Q: A glutamate on an exposed helix, flanked by leucines, marks this site on bacterial phosphoheptose isomerase 1. The target sequence is: MSDTAFAENYLSKLTELLPKLDREKLGQTIAKMREVRDNDKTIYICGNGGSASIASQMVVDIVKGASYQKKKRFKMIGLTDSMSTLSAYANDVGYDIVFLEPLKNFAVKGDMLITISGSGNSANVLRATEYANEIGVTTVGLTTGDGGKLKDLVDIPLTLPSNHMGHLEDSFFIMSHVLCYAFMEAD

The starting nanobody, numbered sequentially rather than by an antibody scheme, is: DVQLVESGGGLVHPGGSLRLSCAASGRTSSSFSMGWFRQAPGKDREFVAAITQYTGRIYYADSVQGRFTISRDNDKNSVYLQMNSLKPEDTAVYYCAAGPHLIKRYYSEGDTYWGRGTQVTVSS

Co-folded model of the target and the binder:
Amino acid sequence: MSDTAFAENYLSKLTELLPKLDREKLGQTIAKMREVRDNDKTIYICGNGGSASIASQMVVDIVKGASYQKKKRFKMIGLTDSMSTLSAYANDVGYDIVFLEPLKNFAVKGDMLITISGSGNSANVLRATEYANEIGVTTVGLTTGDGGKLKDLVDIPLTLPSNHMGHLEDSFFIMSHVLCYAFMEAD
Amino acid sequence: DVQLVESGGGLVHPGGSLRLSCAASGRTSSSFSMGWFRQAPGKDREFVAAITQYTGRIYYADSVQGRFTISRDNDKNSVYLQMNSLKPEDTAVYYCAAGPHLIKRYYSEGDTYWGRGTQVTVSS
């Protein structure tokens, strides 16, 4: 396969995936985000590795992009954004609790948790999601493949019908922009 | 597609003890918290106890705190309720439940799986 043919094939497959994104669940997520903002509640977001990068980008889009020069502003916190907090918990206690433990300090009923886990089986994501459910925090899960355990645990599952890591991350960024631009353009 | 099979109900005198068991099976049974609710005649179903799947946190209703003990066997996907110091007001049908939202106050009827129930009767 030539380099050009590879690029064409990659983009073609991504183009075929995008119509399969669940628009009803995206709409449900937007509606819940609006409710959380309007009730002065906080959105938390987390993920591991590349999903942590996507989480931090969405914080930028929401905290700045959907809030700057607006009367109603979002409160959003990425659970990997304080590297010092993450590393202290991981080093001193364990990586399985790194998203759960900060939620105990900040999260209250009516808040929202967005989790990004391709497999849907990451222990730190599952523990945080379970806790969020216990305290009345609305949960959203971005997953791929069969959605793992996370799909069944969250209030709003957004499961992509692809196991391709590149396309899933492309789609997570695209969904992040859909969610952000709903408040920049349509709100 | 979660199935819940309860056992252990019966008749006891006040001050007695019973142990309820519930085995869960099905596609997503290992993903959920498990617990117990009860319904006395003429009353609404009420929360009794629950144990979470991933963190192992335990919750009790105030009316049973200190008398009842919930536990689980992860290998058997089963939950148990040890009921001690039973009182006449504990008389009810006890239902095993599984789901992501057993402990919180918001309504989530579509998220909870129920067993058929087992009768517990505490009387002289």
């Amino acid at each position: 396969m030539s380099d050009t043919a590879f690029a064409e094939n990659y983009l073609s497959k991504l183009t075929e995936l995008l119509p399969k994104l669940d628009r009803e669940k995206l709409g449900q997520t937007i509606a819940k985000m609006r409710e959380v903002r309007d009730n002065d509640k906080t959105i938390y977001i987390c993920g591991n590795g590349g999903s942590a990068s996507i989480a931090s980008q969405m914080v930028v889009d929401i905290v700045k992009g959907a809030s700057y020069q607006k009367k109603k502003r979002f409160k959003m916190i990425g659970l990997t954004d304080s590297m010092s907090t993450l590393s202290a918990y991981a080093n001193d206690v364990g990586y399985d609790i790194v998203f759960l433990e900060p939620l105990k300090n900040f999260a209250v009923k009516g808040d929202m948790l967005i989790t990004i886990s391709g497999s849907g089986n990451s222990a730190n994501v599952l523990r945080a999601t379970e806790y969020a459910n216990e305290i009345g925090v609305t949960t959203v899960g971005l997953t791929t493949g069969d959605g793992g355990k996370l799909k069944d645990l969250v209030d709003i599952p957004l499961t992509l019908p692809s196991n391709h890591m590149g396309h899933l991350e492309d789609s997570f960024f695209i969904m992040s922009h859909v969610l952000c631009y709903a408040f920049m353009e349509a709100d | 597609d979660v199935q819940l099979v309860e056992s252990g109900g019966g008749l006891v005198h006040p001050g007695g003890s019973l142990r309820l068991s519930c085995a869960a099976s099905g596609r997503t049974s290992s993903s959920f918290s498990m617990g117990w609710f009860r319904q006395a005649p003429g009353k609404d179903r009420e929360f009794v106890a629950a144990i979470t799947q991933y963190t192992g946190r335990i919750y009790y209703a105030d009316s049973v705190q200190g008398r009842f003990t919930i536990s689980r066997d992860n290998d058997k996907n089963s939950v148990y309720l040890q009921m001690n110091s039973l009182k006449p007001e504990d008389t009810a049908v006890y239902y095993c439940a599984a789901g992501p939202h057993l402990i919180k106050r918001y309504y989530s009827e579509g998220d909870t799986y129920w067993g058929r129930g087992t009768q517990v009767t505490v009387s002289s």

How does it sit?

A: Its CDR2 loop lies against that glutamate, the target's Glu130, with CDR1 and CDR3 alongside. Every structure and binding effect here is computed, not measured. Swapped residues belong to the nanobody and their partners to the target. Each candidate is compared with the template, the best design so far.

Q: Rate Phe32→Asn as positive, negative or null for affinity.

A: Negative, by prediction. This CDR1 ring rests against Asp152, and with asparagine no dependable pose emerges. A small polar group probably cannot replace its broad surface.

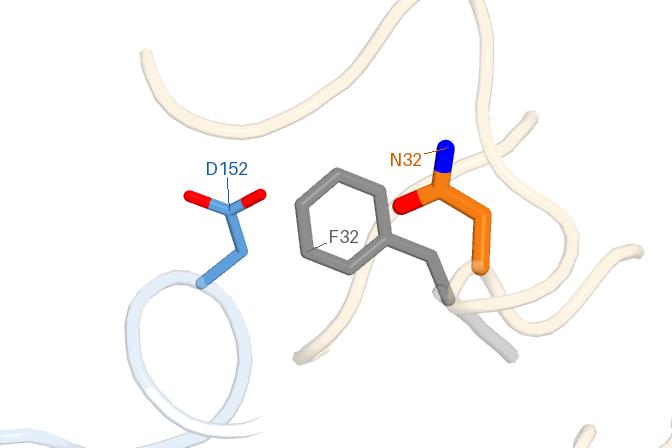
Phe32→Asn beside the target's Asp152, with the old side chain gray, the new orange and target residues blue. These views use one predicted model apiece and draw its polar contacts as dashes; the text follows the consensus of the predictions, so the two can differ.

Q: True or false: Tyr54→Phe/Pro100→Ile would cost some binding.

A: True, predicted binding falls. Tyr54 in CDR2 lies against Leu126, Arg127, Glu130, Lys149 and Leu153, while Pro100 in CDR3 meets Leu153. The candidate has no reliable placement, leaving the cause open.

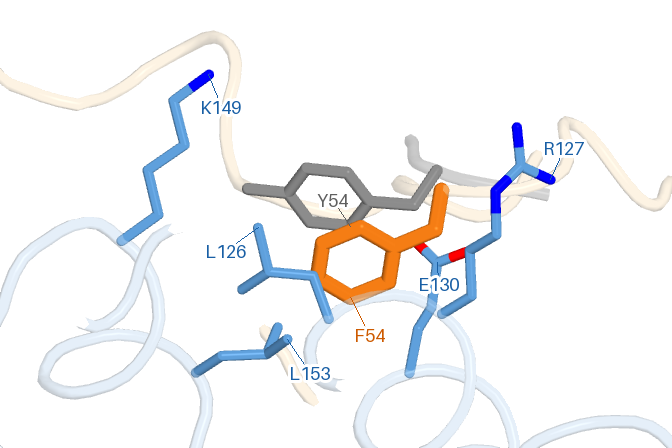
Tyr54→Phe, overlaid on the template's pose, among the target's Leu126, Glu130 and Leu153.

Q: Explain what Pro100→Ile/Arg105→Ile does to binding.

A: It impairs modelled binding. Both CDR3 positions become branched hydrocarbon, though Arg105 only grazes Lys109 to begin with. The docking is too uncertain to show new contacts.

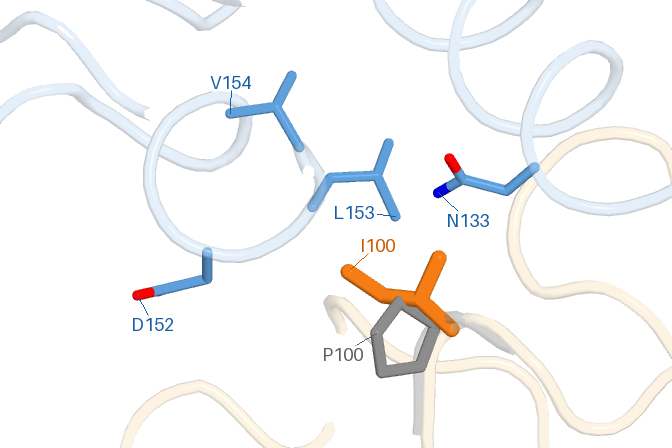
Pro100→Ile, overlaid on the template's pose, near the target's Leu153 and Val154.

Q: Rate Ser31→Tyr/Tyr54→Ile for affinity.

A: Predicted negative, with no settled pose. Ser31 in CDR1 skims Lys149, Asp152 and Leu153. Tyrosine might crowd them, or isoleucine might cover less than the ring at 54.

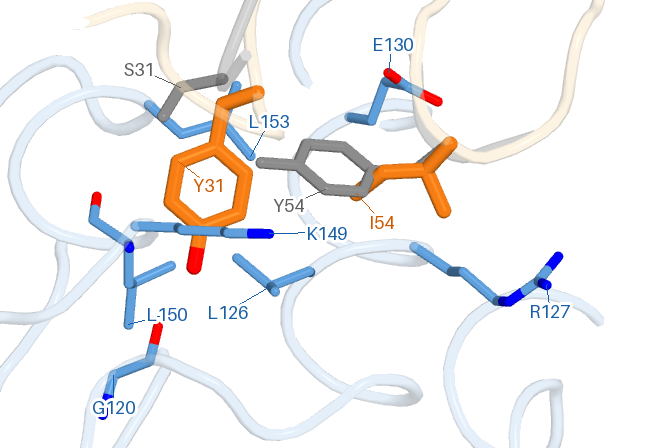
Ser31→Tyr/Tyr54→Ile, overlaid on the template's pose, near the target's Leu126, Lys149 and Leu153.

Q: True or false: Pro100→Ile alone would weaken binding.

A: True in the prediction, and the pose is again uncertain. Isoleucine seemingly suits neighboring Leu153, but its branching may fit the loop poorly. This swap could account for both earlier losses that include it.

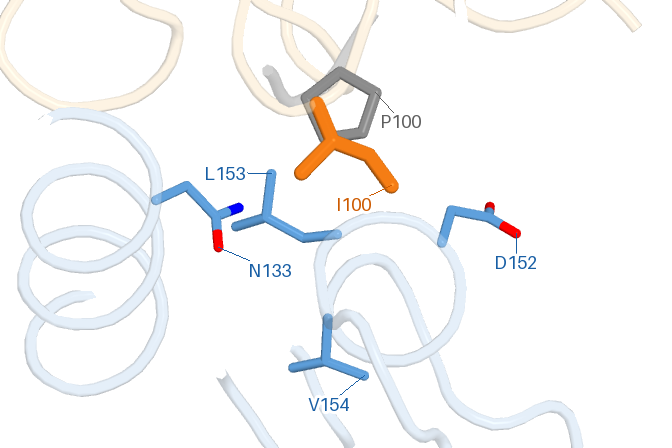
Pro100→Ile, overlaid on the template's pose, beside the target's Asn133 and Leu153.

Q: Explain the effect of Thr52→Ser/Pro100→Asp.

A: Computed binding weakens, and no trustworthy pose remains. Thr52 in CDR2 sits against Glu130 and Glu134, and serine lacks its methyl. Aspartate also brings negative charge toward Asp152 and Asp155. Either could hurt.

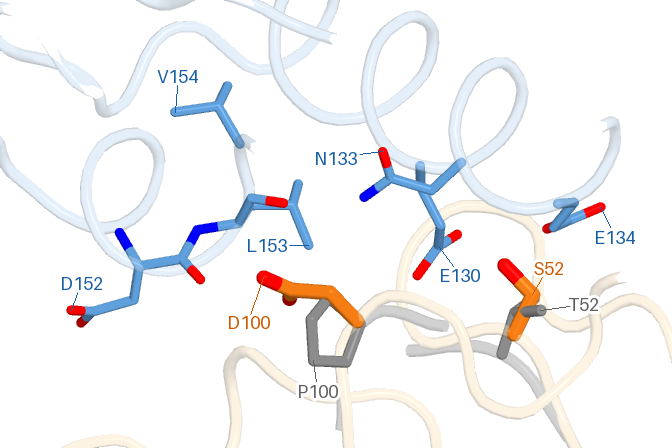
Thr52→Ser/Pro100→Asp, overlaid on the template's pose, near the target's Glu130, Glu134 and Asp152.

Q: Rate Thr28→Ser/Tyr54→Phe for affinity.

A: Strongly positive, as predicted, and this becomes the template. Ser28 in CDR1 keeps threonine's contact with Asp152 and adds a hydrogen bond. Phe54 stops packing against Arg127 but retains its other neighbors and its backbone hydrogen bonds to Arg127 and Glu130. A ring without a hydroxyl may suit the leucines, though neither swap can be credited separately.

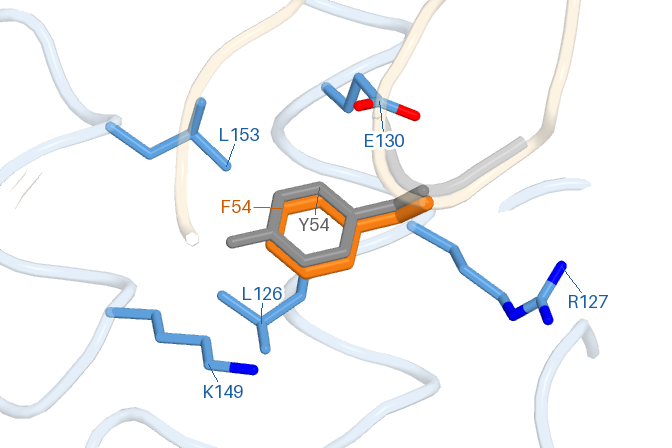
Tyr54→Phe among the target's Leu126, Arg127, Glu130, Lys149 and Leu153.

Q: True or false: Arg57→Leu/Pro100→Arg would cost some binding.

A: True, a loss is expected. Arg100 reaches Leu153 and Val154 and forms a salt bridge with Asp155. However, CDR2 gives up Arg57's salt bridge to Glu134, which leucine hardly reaches, and the nanobody's Phe32 leaves Asp152. Those losses apparently outweigh the gains.

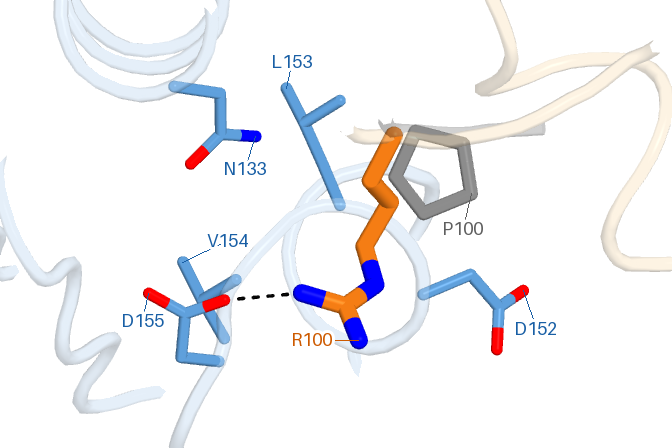
Pro100→Arg beside the target's Leu153, Val154 and Asp155.

Q: Explain what Phe54→Tyr/Arg57→Lys does.

A: It sharply impairs predicted binding, leaving no credible pose. The hydroxyl returns near the leucines, and lysine, although still positive, may not reach Glu134 as arginine does.

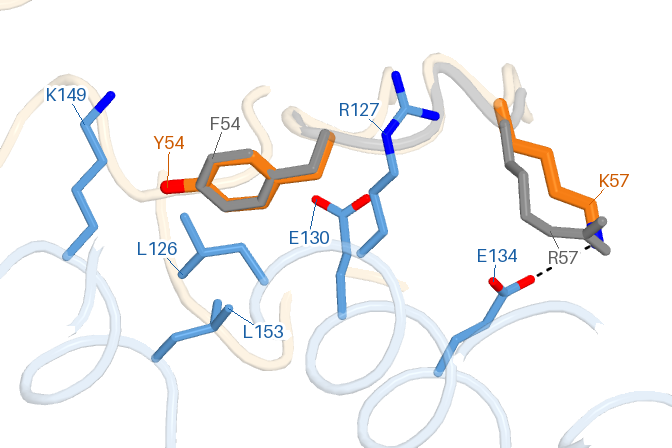
Phe54→Tyr/Arg57→Lys near the target's Leu126, Glu130, Glu134 and Leu153.

Q: Rate Arg57→Lys/Pro100→Ala for affinity.

A: Strongly negative in the model, with the placement unresolved. Pro100 only brushes Asn133 and Leu153 in this template, but may brace the loop. Lys57 appears in both of these large losses, making it a suspect without isolating it.

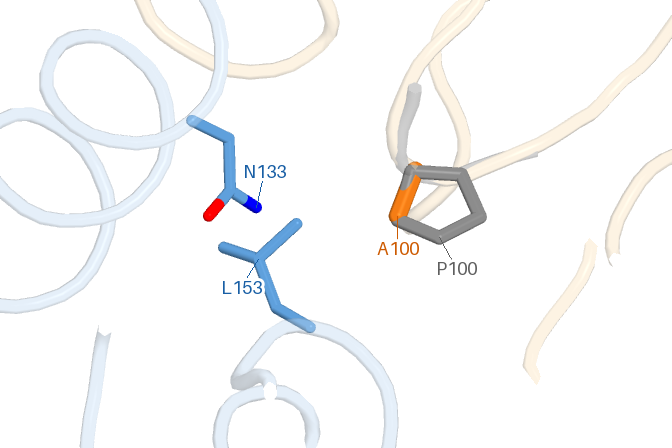
Pro100→Ala, overlaid on the template's pose, near the target's Asn133 and Leu153.

Q: True or false: Phe54→Ile would weaken binding.

A: True, computed binding drops. Isoleucine touches Leu126, Arg127 and Glu130, but loses Lys149, Leu153 and the backbone hydrogen bond to Arg127. Hydrophobicity alone seems insufficient: the ring spans two helices, while isoleucine reaches one.

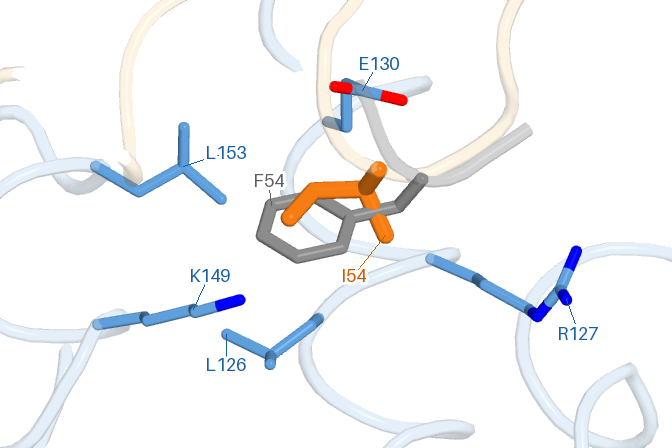
Phe54→Ile among the target's Leu126, Glu130, Lys149 and Leu153.

Q: Explain the effect of Phe32→Ile/Ser33→Tyr.

A: Predicted binding falls steeply, with no convincing pose. CDR1 loses the ring against Asp152 and gains a bulky one where Ser33 just grazes Glu130. Lost packing and crowding are both plausible.

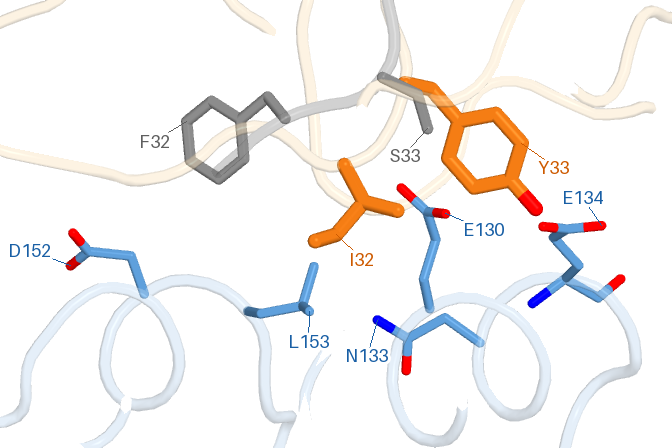
Phe32→Ile/Ser33→Tyr, overlaid on the template's pose, near the target's Glu130 and Asp152.

Q: Rate Phe54→Ile/Tyr106→Arg for affinity.

A: Negative, as modelled. Ile54 again misses Lys149 and Leu153. In CDR3, Arg106 forms a salt bridge with Asp155 but abandons tyrosine's packing against Lys109, Glu134, Ile135 and Gly136. The new charge pair does not rescue the candidate.

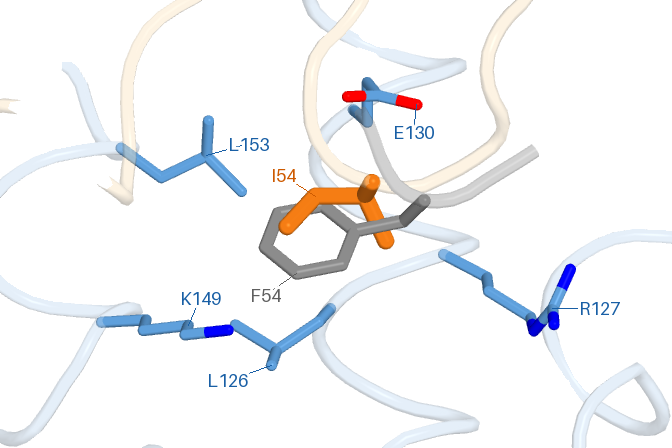
Phe54→Ile near the target's Leu126, Arg127, Lys149 and Leu153.

Q: True or false: Ser28→Leu/Phe54→Leu would cost some binding.

A: True, the predicted loss is large and the pose indeterminate. Leucine can neither make serine's hydrogen bond to Asp152 nor offer phenylalanine's flat face. Their shares cannot be separated.

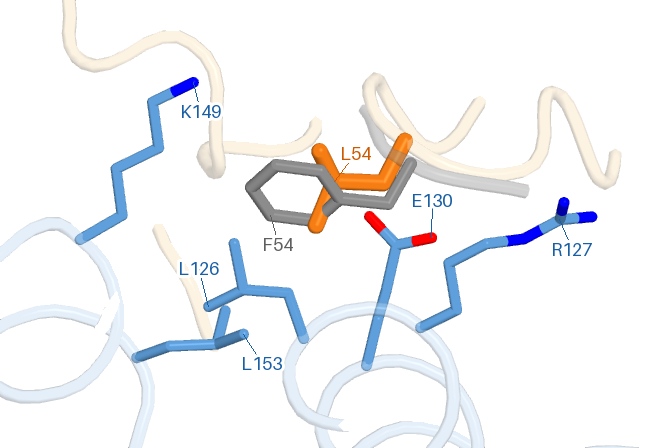
Phe54→Leu among the target's Leu126, Glu130 and Leu153.

Q: Explain what Arg57→His/Pro100→Lys does.

A: It enhances predicted binding and becomes the template. His57 replaces the salt bridge to Glu134 with a hydrogen bond and removes arginine's charge from beside the target's Lys104. Lys100 lies along Leu153 and Val154, hydrogen bonding to the latter's backbone. Together they appear to outweigh losing two nanobody contacts: Thr52's hydrogen bond to Glu130 and Tyr59's packing against Glu134.

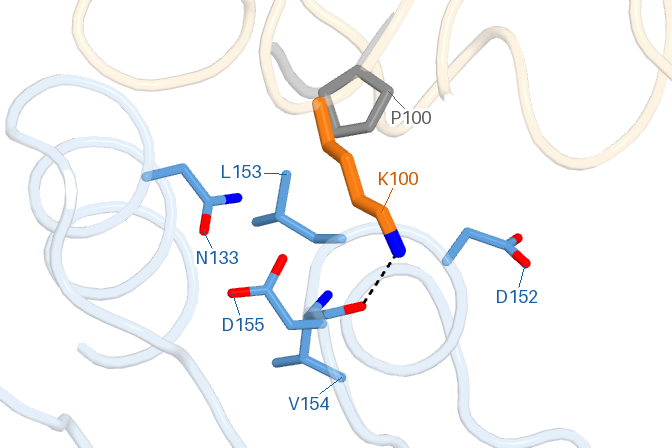
Pro100→Lys beside the target's Leu153, Val154 and Asp155.

Q: Rate Thr55→Ile for affinity.

A: Predicted positive, and it is kept. This CDR2 position surrenders its side-chain hydrogen bond to Glu130 but retains the backbone one. Its packing extends from Arg127 to the target's Leu100, Glu130 and Tyr131, and the nanobody's Thr52 regains its bond to Glu130. Covering that nonpolar patch probably repays the lost hydroxyl.

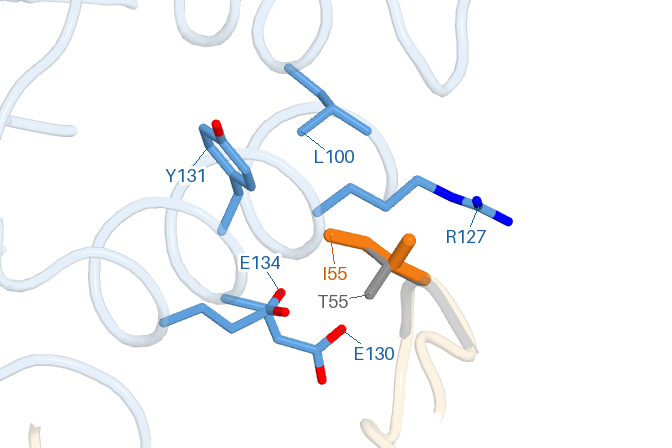
Thr55→Ile among the target's Leu100, Arg127, Glu130 and Tyr131.

Q: Which design is best overall?

A: The one carrying Thr28→Ser/Tyr54→Phe/Thr55→Ile/Arg57→His/Pro100→Lys. It is predicted to bind far better than the start, with moderate confidence in its interface. Its sequence is: DVQLVESGGGLVHPGGSLRLSCAASGRSSSSFSMGWFRQAPGKDREFVAAITQFIGHIYYADSVQGRFTISRDNDKNSVYLQMNSLKPEDTAVYYCAAGKHLIKRYYSEGDTYWGRGTQVTVSS

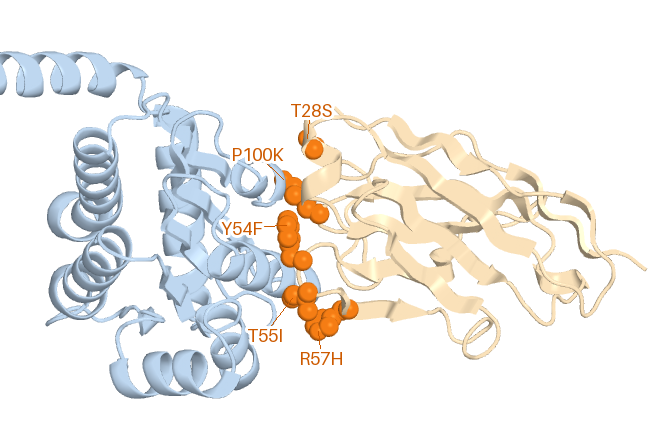
The final complex, with the target pale blue, the nanobody pale orange and the changed side chains as orange spheres.

Q: What does this target want from a binder?

A: The predictions favor a CDR2 that holds the target's Glu130 through the backbone at 53 to 55 and the hydroxyl of Thr52. Around it, they favor phenylalanine at 54 to span the target's Leu126 and Leu153, and isoleucine at 55 to cover its Leu100 and Tyr131.

At the edges, the nanobody's Ser28 and Phe32 meet Asp152, His57 and Tyr59 hydrogen bond to Glu134, and His101 bonds to Asp155. Its Lys100 reaches Val154's backbone, and Tyr106 lies against Ile135. Support for Ser28, His57 and Lys100 comes only from paired swaps.

The predictions disfavor losing the rings at 32 or 54 and placing isoleucine at 100. Less certainly, they argue against leucine or lysine at 57, and against giving up existing contacts for a salt bridge to the target's Asp155.